# Tuning an antibody Fv against a Bacillales ester cyclase

The target is an ester cyclase from Bacillales: MTSKERNNAEAVKAFIEDPANRELLERTEQFFAGQWTEAFADRRYAAEEILAQGDKAVARIAMTGTHAGAFAGIEATGRTIKGTQFREFRLEDGRILEHRGWFDTGLLLPQLQSRP

The starting Fv, with its heavy chain (HC) and light chain (LC) each numbered sequentially: VH: QVQLTESGPGLVAPSQSLSITCTVSGFSLTRYQVHWVRQPPGKGLEWLVVIFEKGNKFYNSALKSRLSISKDNSKSQVFLKMNSLQTDDTAMYYCARLTDDNYWGQGTTLTVSS VL: DIELTQSPATLSVTPGDSVSLSCRASQSVDDFLHWYQQKSHESPRLLIKYTSELDSGIPSRFSGSGSGTDFTLSINSVETEDFGMYFCQQGDIYPFTFGGGTKLEIK

Predicted starting complex, target first:
């Protein structure tokens, strides 16, 4: 990995983990993203892995949220749930120019339906 | 610098109501939740209630009928109310941010006594 | 509600000893189990978050382990400033709950 690619990965990590950018991470290519923000509170994002190549990077992003509103017909449970997002970035001179993301929606509902 | 500071009446008679204010600085109540936790003298910690950034709330199951929480985002204040006070409500009351951004106030003592 | 049971209630040790404190949950809390220290007349202080992650500024002699229902806080070579109360707390589901605490005291 080149020094440019390392710098890009660091810029992406800083972007993901800055609370000021939280709302930008909540805009995704799926219709689902609005349901996420409306039903879950205390939403947090952390970069788990970043792969950078040339002027592009892809991040796997860990998400957590509290189920505090209705989701998929299930009323608020107060449960903390874990989610995963992948987000693609294009950079120029260490600055993020474009990015878009996809939620892994398949893991959310089972967490709300499972009991000990 | 994140700070939380509790202020309350100190001494209250049984059957009356408690009102305690948590004043926060260094963060916005539009972005972070605030919890209340109490500790009776010589005893453990008891979680009471949370108010989230969006105003959603969860309550201690045993105390739910007596507790309420509200906030004023522009004043950076969170308000705890508890009705029908009993002597066993005597405790140190803390406001806090919990989980991985963990900050506690110094606490304020409430004594419930006639 | 999830009950957290801490044991032992009191642990008397000499500085330099290594110790383990137990927290057992009445149902799985995944890895959402946190540990706090509280010294006399102080607010609680977070030590370990998410079972095993040291909070910023916490000495490396503290460590956490476990999963699901059984969790352990370990202190390698207890120092004099470590004496006090230790609480576990689950953050998996509201209402959040704390364990009853373990008192670590000088022998």
């Amino acid at each position: 990995m080149t020094s440019k690619e390392r710098n890009n990965a660091e810029a992406v990590k800083a972007f993901i983990e800055d609370p000021a950018n939280r709302e930008l991470l909540e805009r995704t290519e799926q219709f689902f993203a609005g349901q996420w923000t409306e039903a879950f509170a205390d939403r947090r994002y952390a970069a788990e892995e970043i792969l950078a190549q040339g002027d592009k990077a892809v991040a796997r992003i860990a998400m957590t949220g509290t189920h505090a509103g209705a989701f998929a017909g299930i009323e608020a449970t107060g449960r903390t749930i874990k989610g995963t997002q992948f987000r693609e970035f294009r950079l120029e001179d260490g600055r993020i120019l474009e990015h878009r993301g996809w939620f892994d929606t398949g893991l959310l509902l089972p967490q709300l339906q499972s009991r000990p | 610098q994140v700070q939380l500071t509790e202020s309350g009446p100190g001494l209250v008679a049984p059957s009356q109501s408690l009102s305690i204010t948590c004043t926060v600085s260094g963060f916005s109540l539009t972005r972070y939740q605030v919890h209340w936790v109490r500790q009776p003298p010589g005893k453990g910690l008891e979680w009471l209630v949370v108010i989230f950034e969006k105003g959603n709330k969860f309550y201690n199951s045993a105390l739910k009928s007596r507790l309420s929480i509200s906030k004023d985002n522009s004043k950076s204040q969170v308000f705890l109310k508890m009705n029908s006070l009993q002597t066993d409500d005597t405790a140190m009351y803390y406001c806090a941010r919990l989980t991985d951004d963990n900050y506690w106030g110094q606490g304020t003592t409430l004594t419930v006594s006639s | 509600d999830i009950e957290l049971t801490q044991s032992p209630a009191t642990l008397s040790v000499t500085p330099g000893d290594s110790v383990s404190l137990s927290c057992r949950a009445s149902q799985s809390v995944d890895d959402f189990l946190h540990w706090y220290q509280q010294k006399s007349h102080e607010s609680p202080r977070l030590l370990i978050k998410y079972t095993s992650e040291l909070d910023s500024g916490i000495p490396s002699r503290f460590s956490g382990s476990g999963s699901g229902t059984d969790f352990t806080l370990s202190i390698n070579s207890v120092e004099t400033e470590d004496f006090g109360m230790y609480f576990c707390q689950q953050g998996d589901i509201y209402p959040f709950t704390f364990g009853g605490g373990t008192k670590l005291e000088i022998k």

All structures and outcomes here are computed predictions, and real binding may differ.

## Step 1

The substitutions are HC E53->D, F58->L and T99->D. E53 rests on target A41 and hydrogen-bonds to target D42's backbone, F58 lies against target A68 and G78, and T99 has no steady contact.

This variant is predicted to bind worse than the starting design. D53 gains a salt bridge to target R43, but L58 and D99 only graze the target. Leucine may be a poor replacement for a flat ring over such small residues.

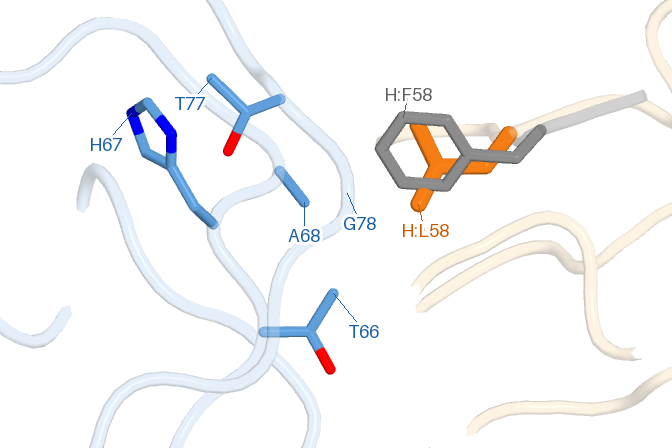
HC F58->L, with the old side chain gray, the new one orange, and target T66, A68 and G78 blue. Throughout, dashed lines are the polar contacts of just the one model drawn; a bond that most other predictions lack is treated as absent in the text.

## Step 2

This step combines HC D101->R with LC D30->K and D92->I. D101 and D30 form salt bridges with target R44 and K82, respectively, while D92's backbone hydrogen-bonds to target T80.

Under these substitutions, predicted affinity goes down. I92 keeps the backbone bonds, but both salt bridges disappear. Placing positive charges beside positive target residues is the likely cost.

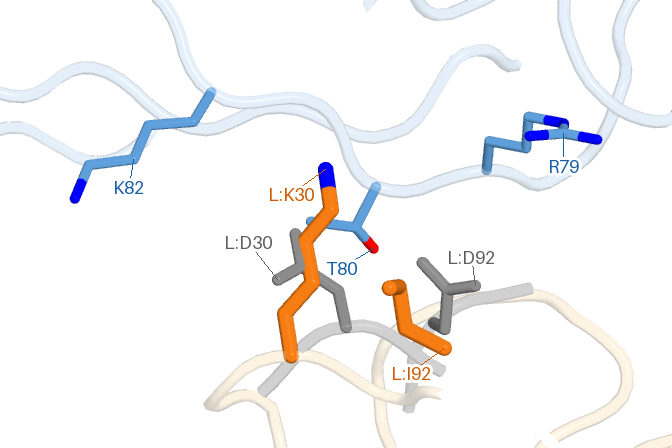
LC D92->I and D30->K beside target R79, T80 and K82.

## Step 3

LC D31->S and I93->Y replace an aspartate paired with target K82 and an isoleucine resting against target R79.

With both in place, the modelled binder falls far short of the running best. It has no reliable placement, so its contacts are unknown. Lost charge pairing or the bulkier tyrosine could be responsible.

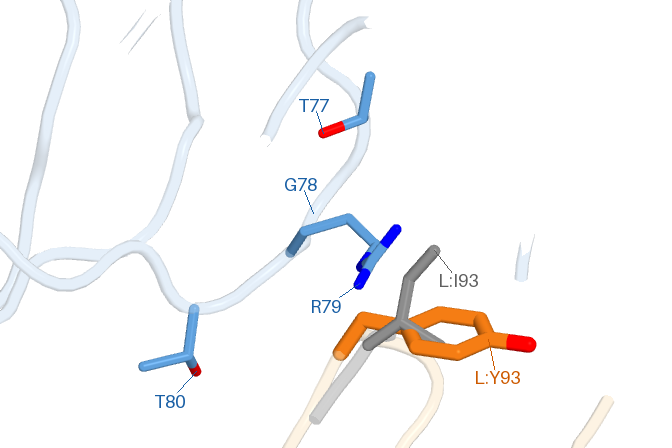
LC I93->Y beside target G78, R79 and T80.

## Step 4

Here HC N56->D and F58->M join LC Y94->R. N56 touches target A68 and hydrogen-bonds to its backbone, next to F58. Y94 covers target T66 and G78 and shares a backbone hydrogen bond with the latter.

The variant is expected to bind far worse. The prediction settles on no trustworthy complex, perhaps because two flexible side chains cannot reproduce the aromatic surface around target G78.

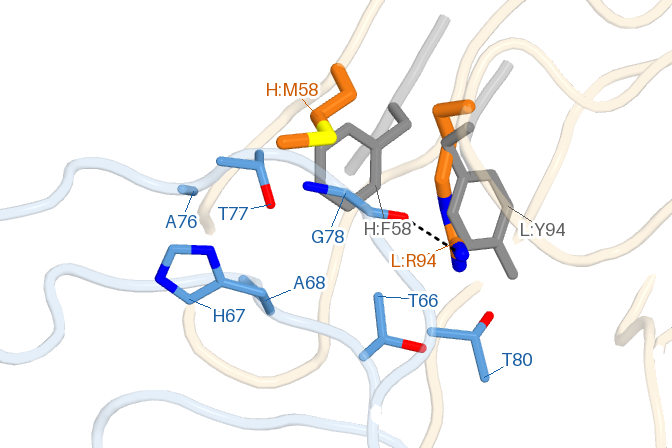
HC F58->M and LC Y94->R near target T66, A68 and G78.

## Step 5

HC F58->Y adds a hydroxyl to the ring on target A68 and G78, and LC I93->D puts an acid where isoleucine meets target R79.

Under this pair, computed affinity drops sharply, and the binding arrangement becomes uncertain. Aspartate looks like a natural partner for arginine, but this position may depend on isoleucine's nonpolar shape. The added hydroxyl could also fit poorly.

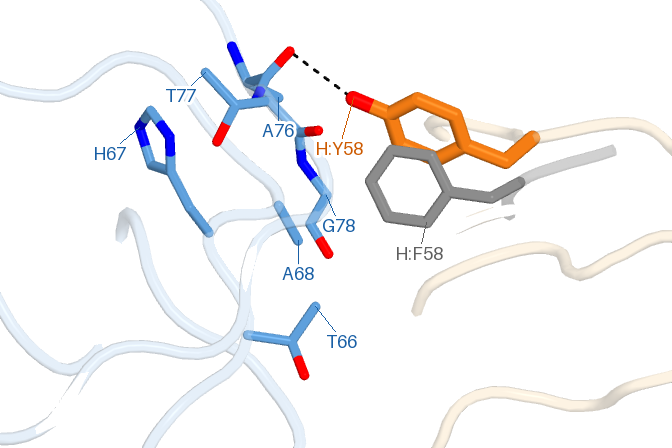
HC F58->Y near target A68, T77 and G78.

## Step 6

The substitutions are HC R31->S with LC F32->L and Y94->F. R31 hydrogen-bonds to target P19's backbone, F32 sits against target T80 and K82, and Y94 covers target T66 and G78.

With these in place, the binder is predicted to trail the running best by a wide margin. No dependable complex emerges to explain why. Each substitution trims a contacting side chain, so several losses may add up.

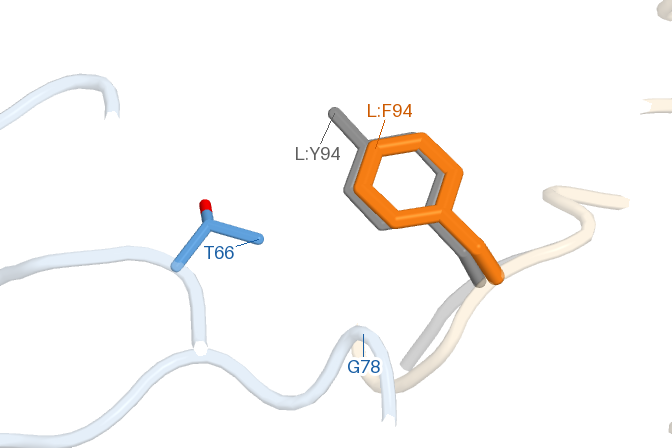
LC Y94->F beside target T66 and G78.

## Step 7

HC E53->S comes with LC Q27->G. E53 contacts target A41 and D42, whereas Q27 only brushes target P116.

This variant binds far worse, according to the prediction. Neither new residue holds a contact, and HC F52 loses its packing against target D42, although HC F58 picks up target T77. Serine may unsettle CDR-H2, or glycine may loosen CDR-L1.

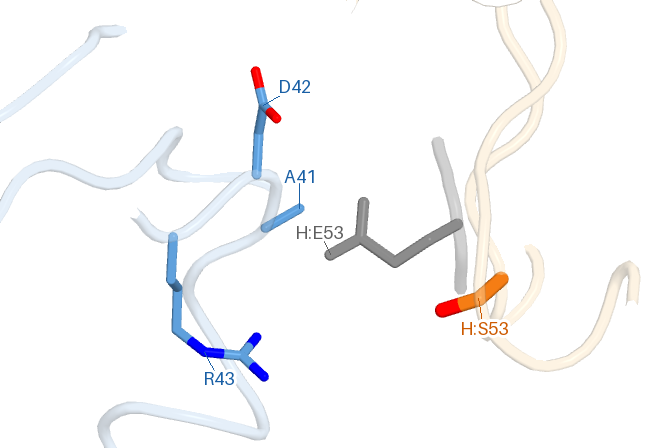
HC E53->S near target A41, D42 and R43.

## Step 8

This step makes HC Q33->R, E53->Y and N56->M. Q33 leans on target D42, E53 on target A41, and N56 on target A68.

Under the three substitutions, expected affinity falls steeply, and the binder cannot be placed with confidence. All three side chains grow, so crowding is a plausible cause.

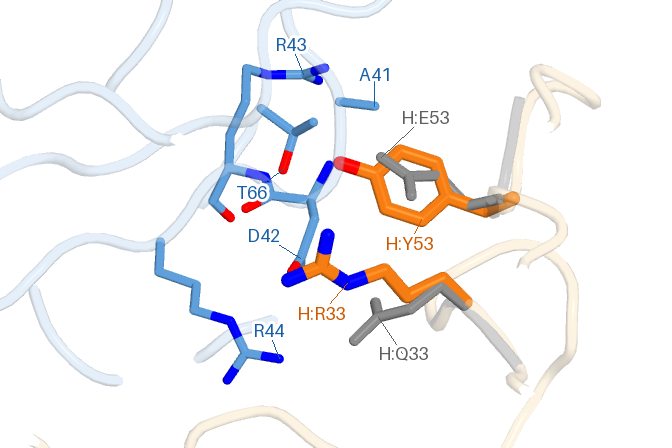
HC E53->Y and Q33->R near target A41, D42 and R43, with the variant laid onto the earlier design's pose.

## Step 9

LC G91->S and D92->A alter neighbors in CDR-L3 that both hydrogen-bond to target T80 through their backbones.

With this pair in place, the binder is predicted to outbind the running best, and both substitutions carry forward. Each residue still bonds to target T80, though position 92 loses one of its two bonds, so these contacts do not explain the gain. Replacing glycine may stiffen the loop in a useful shape.

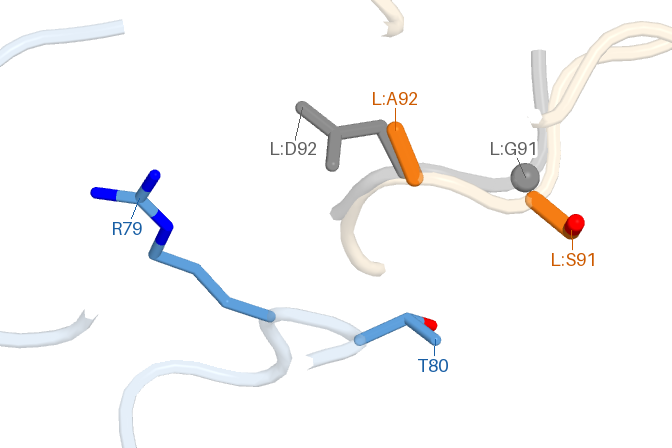
LC G91->S and D92->A beside target R79 and T80.

## Step 10

HC Y32->F and F58->L accompany LC Y94->H. Y32 skims target P19 and R22, while F58 and Y94 both lie against target G78.

The variant is modelled to bind worse than the new running best. F32 remains peripheral, and H94 keeps tyrosine's contacts while adding a hydrogen bond to target G78's backbone. L58 again hardly reaches the target, making lost packing the likeliest cause.

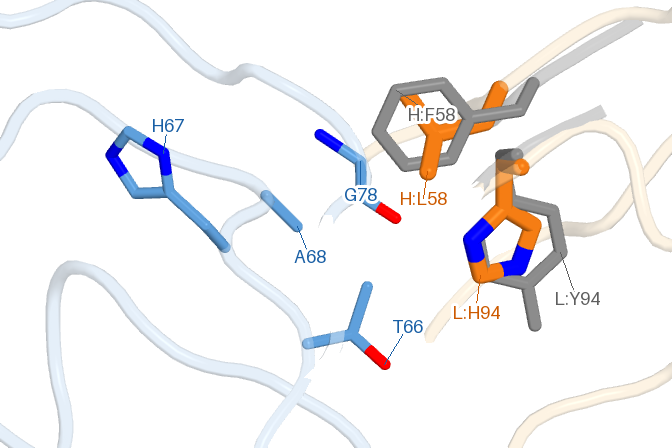
LC Y94->H and HC F58->L near target T66, A68 and G78.

## Step 11

The substitutions are HC Y32->F and Q33->K with LC S91->R. Y32 makes only glancing contact. In the running best, Q33 both touches and hydrogen-bonds to target D42, and S91's backbone bonds to target T80.

Under this set, predicted affinity goes down sharply. K33 forms a salt bridge with target D42 and R91 keeps the backbone bond, but HC R31, F52 and E53 each lose a contact. The longer side chains may shift the interface, costing more than the new bridge returns.

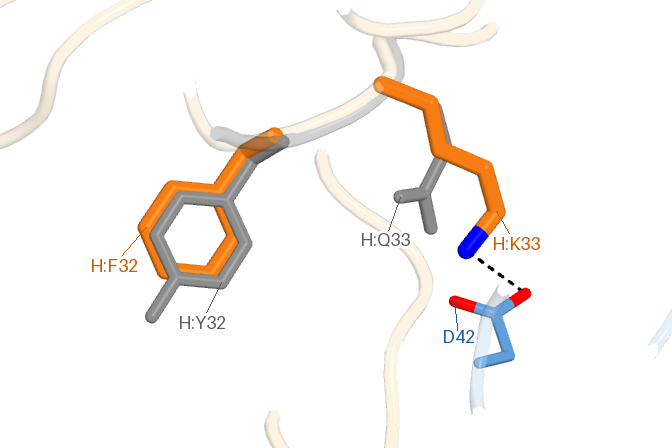
HC Q33->K and Y32->F with target D42, the old binder laid onto the new pose.

## Step 12

Here the substitutions are HC Y32->M, Q33->N and D100->W. Y32 grazes target P19 and R22, Q33 engages target D42, and D100 both presses against target R44 and forms a salt bridge with it.

With these in place, the modelled binder roughly matches the running best, which stays unchanged. M32 has no steady contact, N33 scarcely reaches target D42, and HC F52 and E53 lose contacts. W100 lies against target R44, where its broad ring may offset those losses.

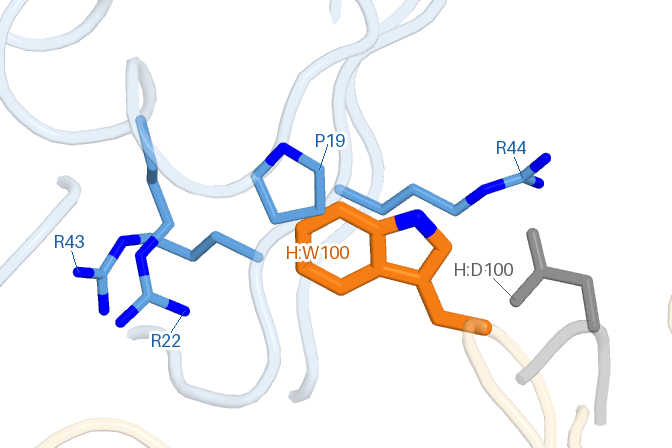
HC D100->W near target R22, R43 and R44.

## Step 13

HC D101->P is paired with LC Y50->F. D101 forms a salt bridge with target R44, which Y50 only brushes.

The variant is predicted to bind about equally and is not kept. P101 makes little contact and F50 no steady one. This salt bridge seems dispensable, perhaps because HC D100 still pairs with the same arginine.

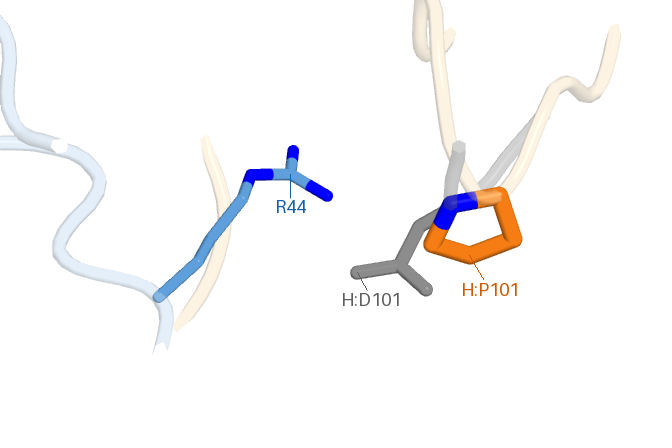
HC D101->P beside target R44.

## Step 14

This step combines HC N56->S, F58->L and T99->D. N56 and F58 both contact target A68, and T99 hydrogen-bonds to target R44 in the running best.

Under these substitutions, computed affinity falls a long way. All three new residues make only light contact. LC Y50 gains a hydrogen bond to target R44, while HC D101 loses its salt bridge and HC E53 lets go of target A41 and D42. Weakening both contacts with target A68 may be the main cost.

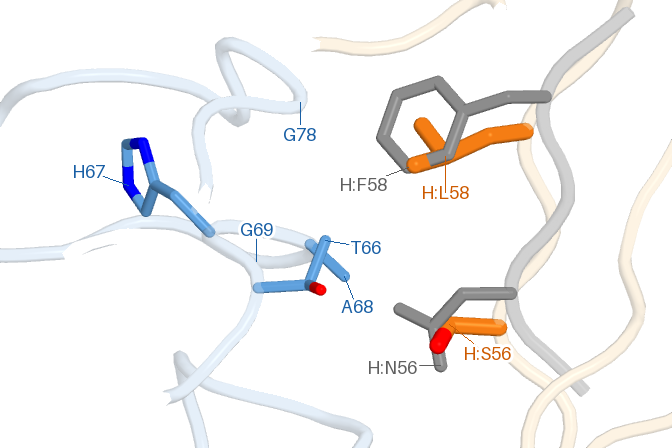
HC F58->L and N56->S near target T66, A68 and G78.

## Step 15

This step combines HC K54->R, N56->A and T99->D. K54 hydrogen-bonds to target T37's backbone but sits near the like-charged target R43. N56 contacts target A68, and T99 bonds to target R44.

With these in place, the binder is expected to outbind the running best, and all three are kept. R54 retains the backbone bond without the close approach to target R43, which may ease repulsion. A56 and D99 touch only lightly, and the surrounding gains and losses repeat those of step 14. The contrast between the two steps points to HC positions 54, 56 and 58, with the retained F58 a plausible contributor.

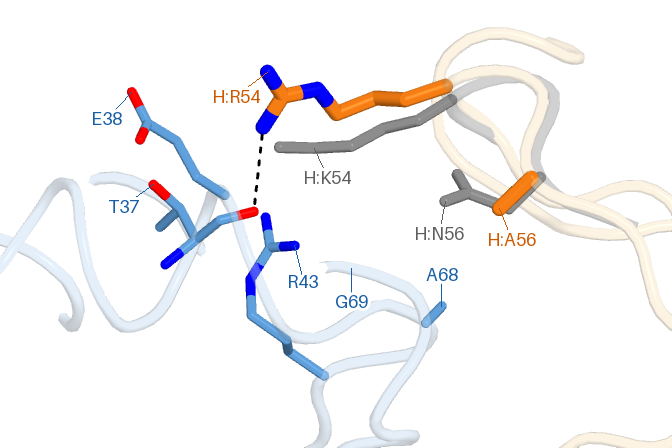
HC K54->R and N56->A near target T37, R43 and A68.

## The best design and what the predictions favor

The overall best carries HC K54->R, N56->A and T99->D with LC G91->S and D92->A. It is predicted to bind better than the start, with moderate confidence in its interface.

Its sequence is: VH: QVQLTESGPGLVAPSQSLSITCTVSGFSLTRYQVHWVRQPPGKGLEWLVVIFERGAKFYNSALKSRLSISKDNSKSQVFLKMNSLQTDDTAMYYCARLDDDNYWGQGTTLTVSS VL: DIELTQSPATLSVTPGDSVSLSCRASQSVDDFLHWYQQKSHESPRLLIKYTSELDSGIPSRFSGSGSGTDFTLSINSVETEDFGMYFCQQSAIYPFTFGGGTKLEIK

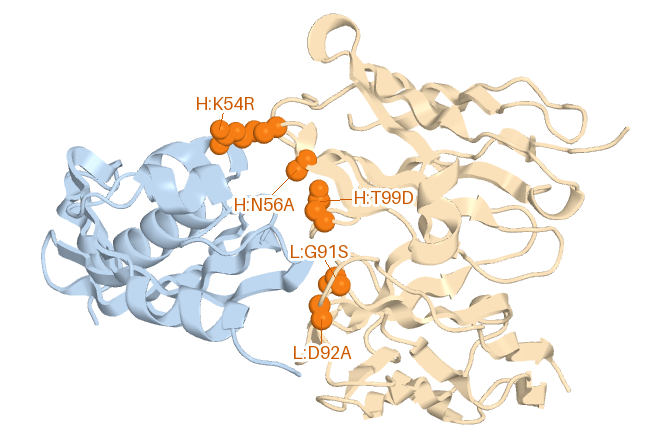
The whole final complex, with the target pale blue, the binder pale orange, and side chains that differ from the start as orange spheres.

No substitution is tested alone, so preferences at single positions remain inferences. The predictions favor flat aromatic side chains over the target's small residues: HC F52 on target A41 and T66, HC F58 on target A68 and G78, and LC Y94 on target T66 and G78. Every variant replacing HC F58 fares worse.

They also favor acids facing the target's positive charges, with LC D30 and D31 at target K82, HC E53 now at target R43, and HC D100 at target R44. The R44 site looks forgiving, accepting tryptophan at HC 100 or proline at HC 101 in the combinations tried.

LC 91 and 92 hold target T80 through backbone bonds, and small side chains suit them, flanked by nonpolar packing from LC F32 and I93. Glutamine suits HC 33 beside target D42, and arginines at HC 31 and 54 reach the target's backbone at P19 and T37.

The predictions argue against turning the interface acids into bases, trading its packing rings for nonaromatic side chains, or crowding target D42. A new salt bridge or hydrogen bond seems a poor exchange for the packing around it.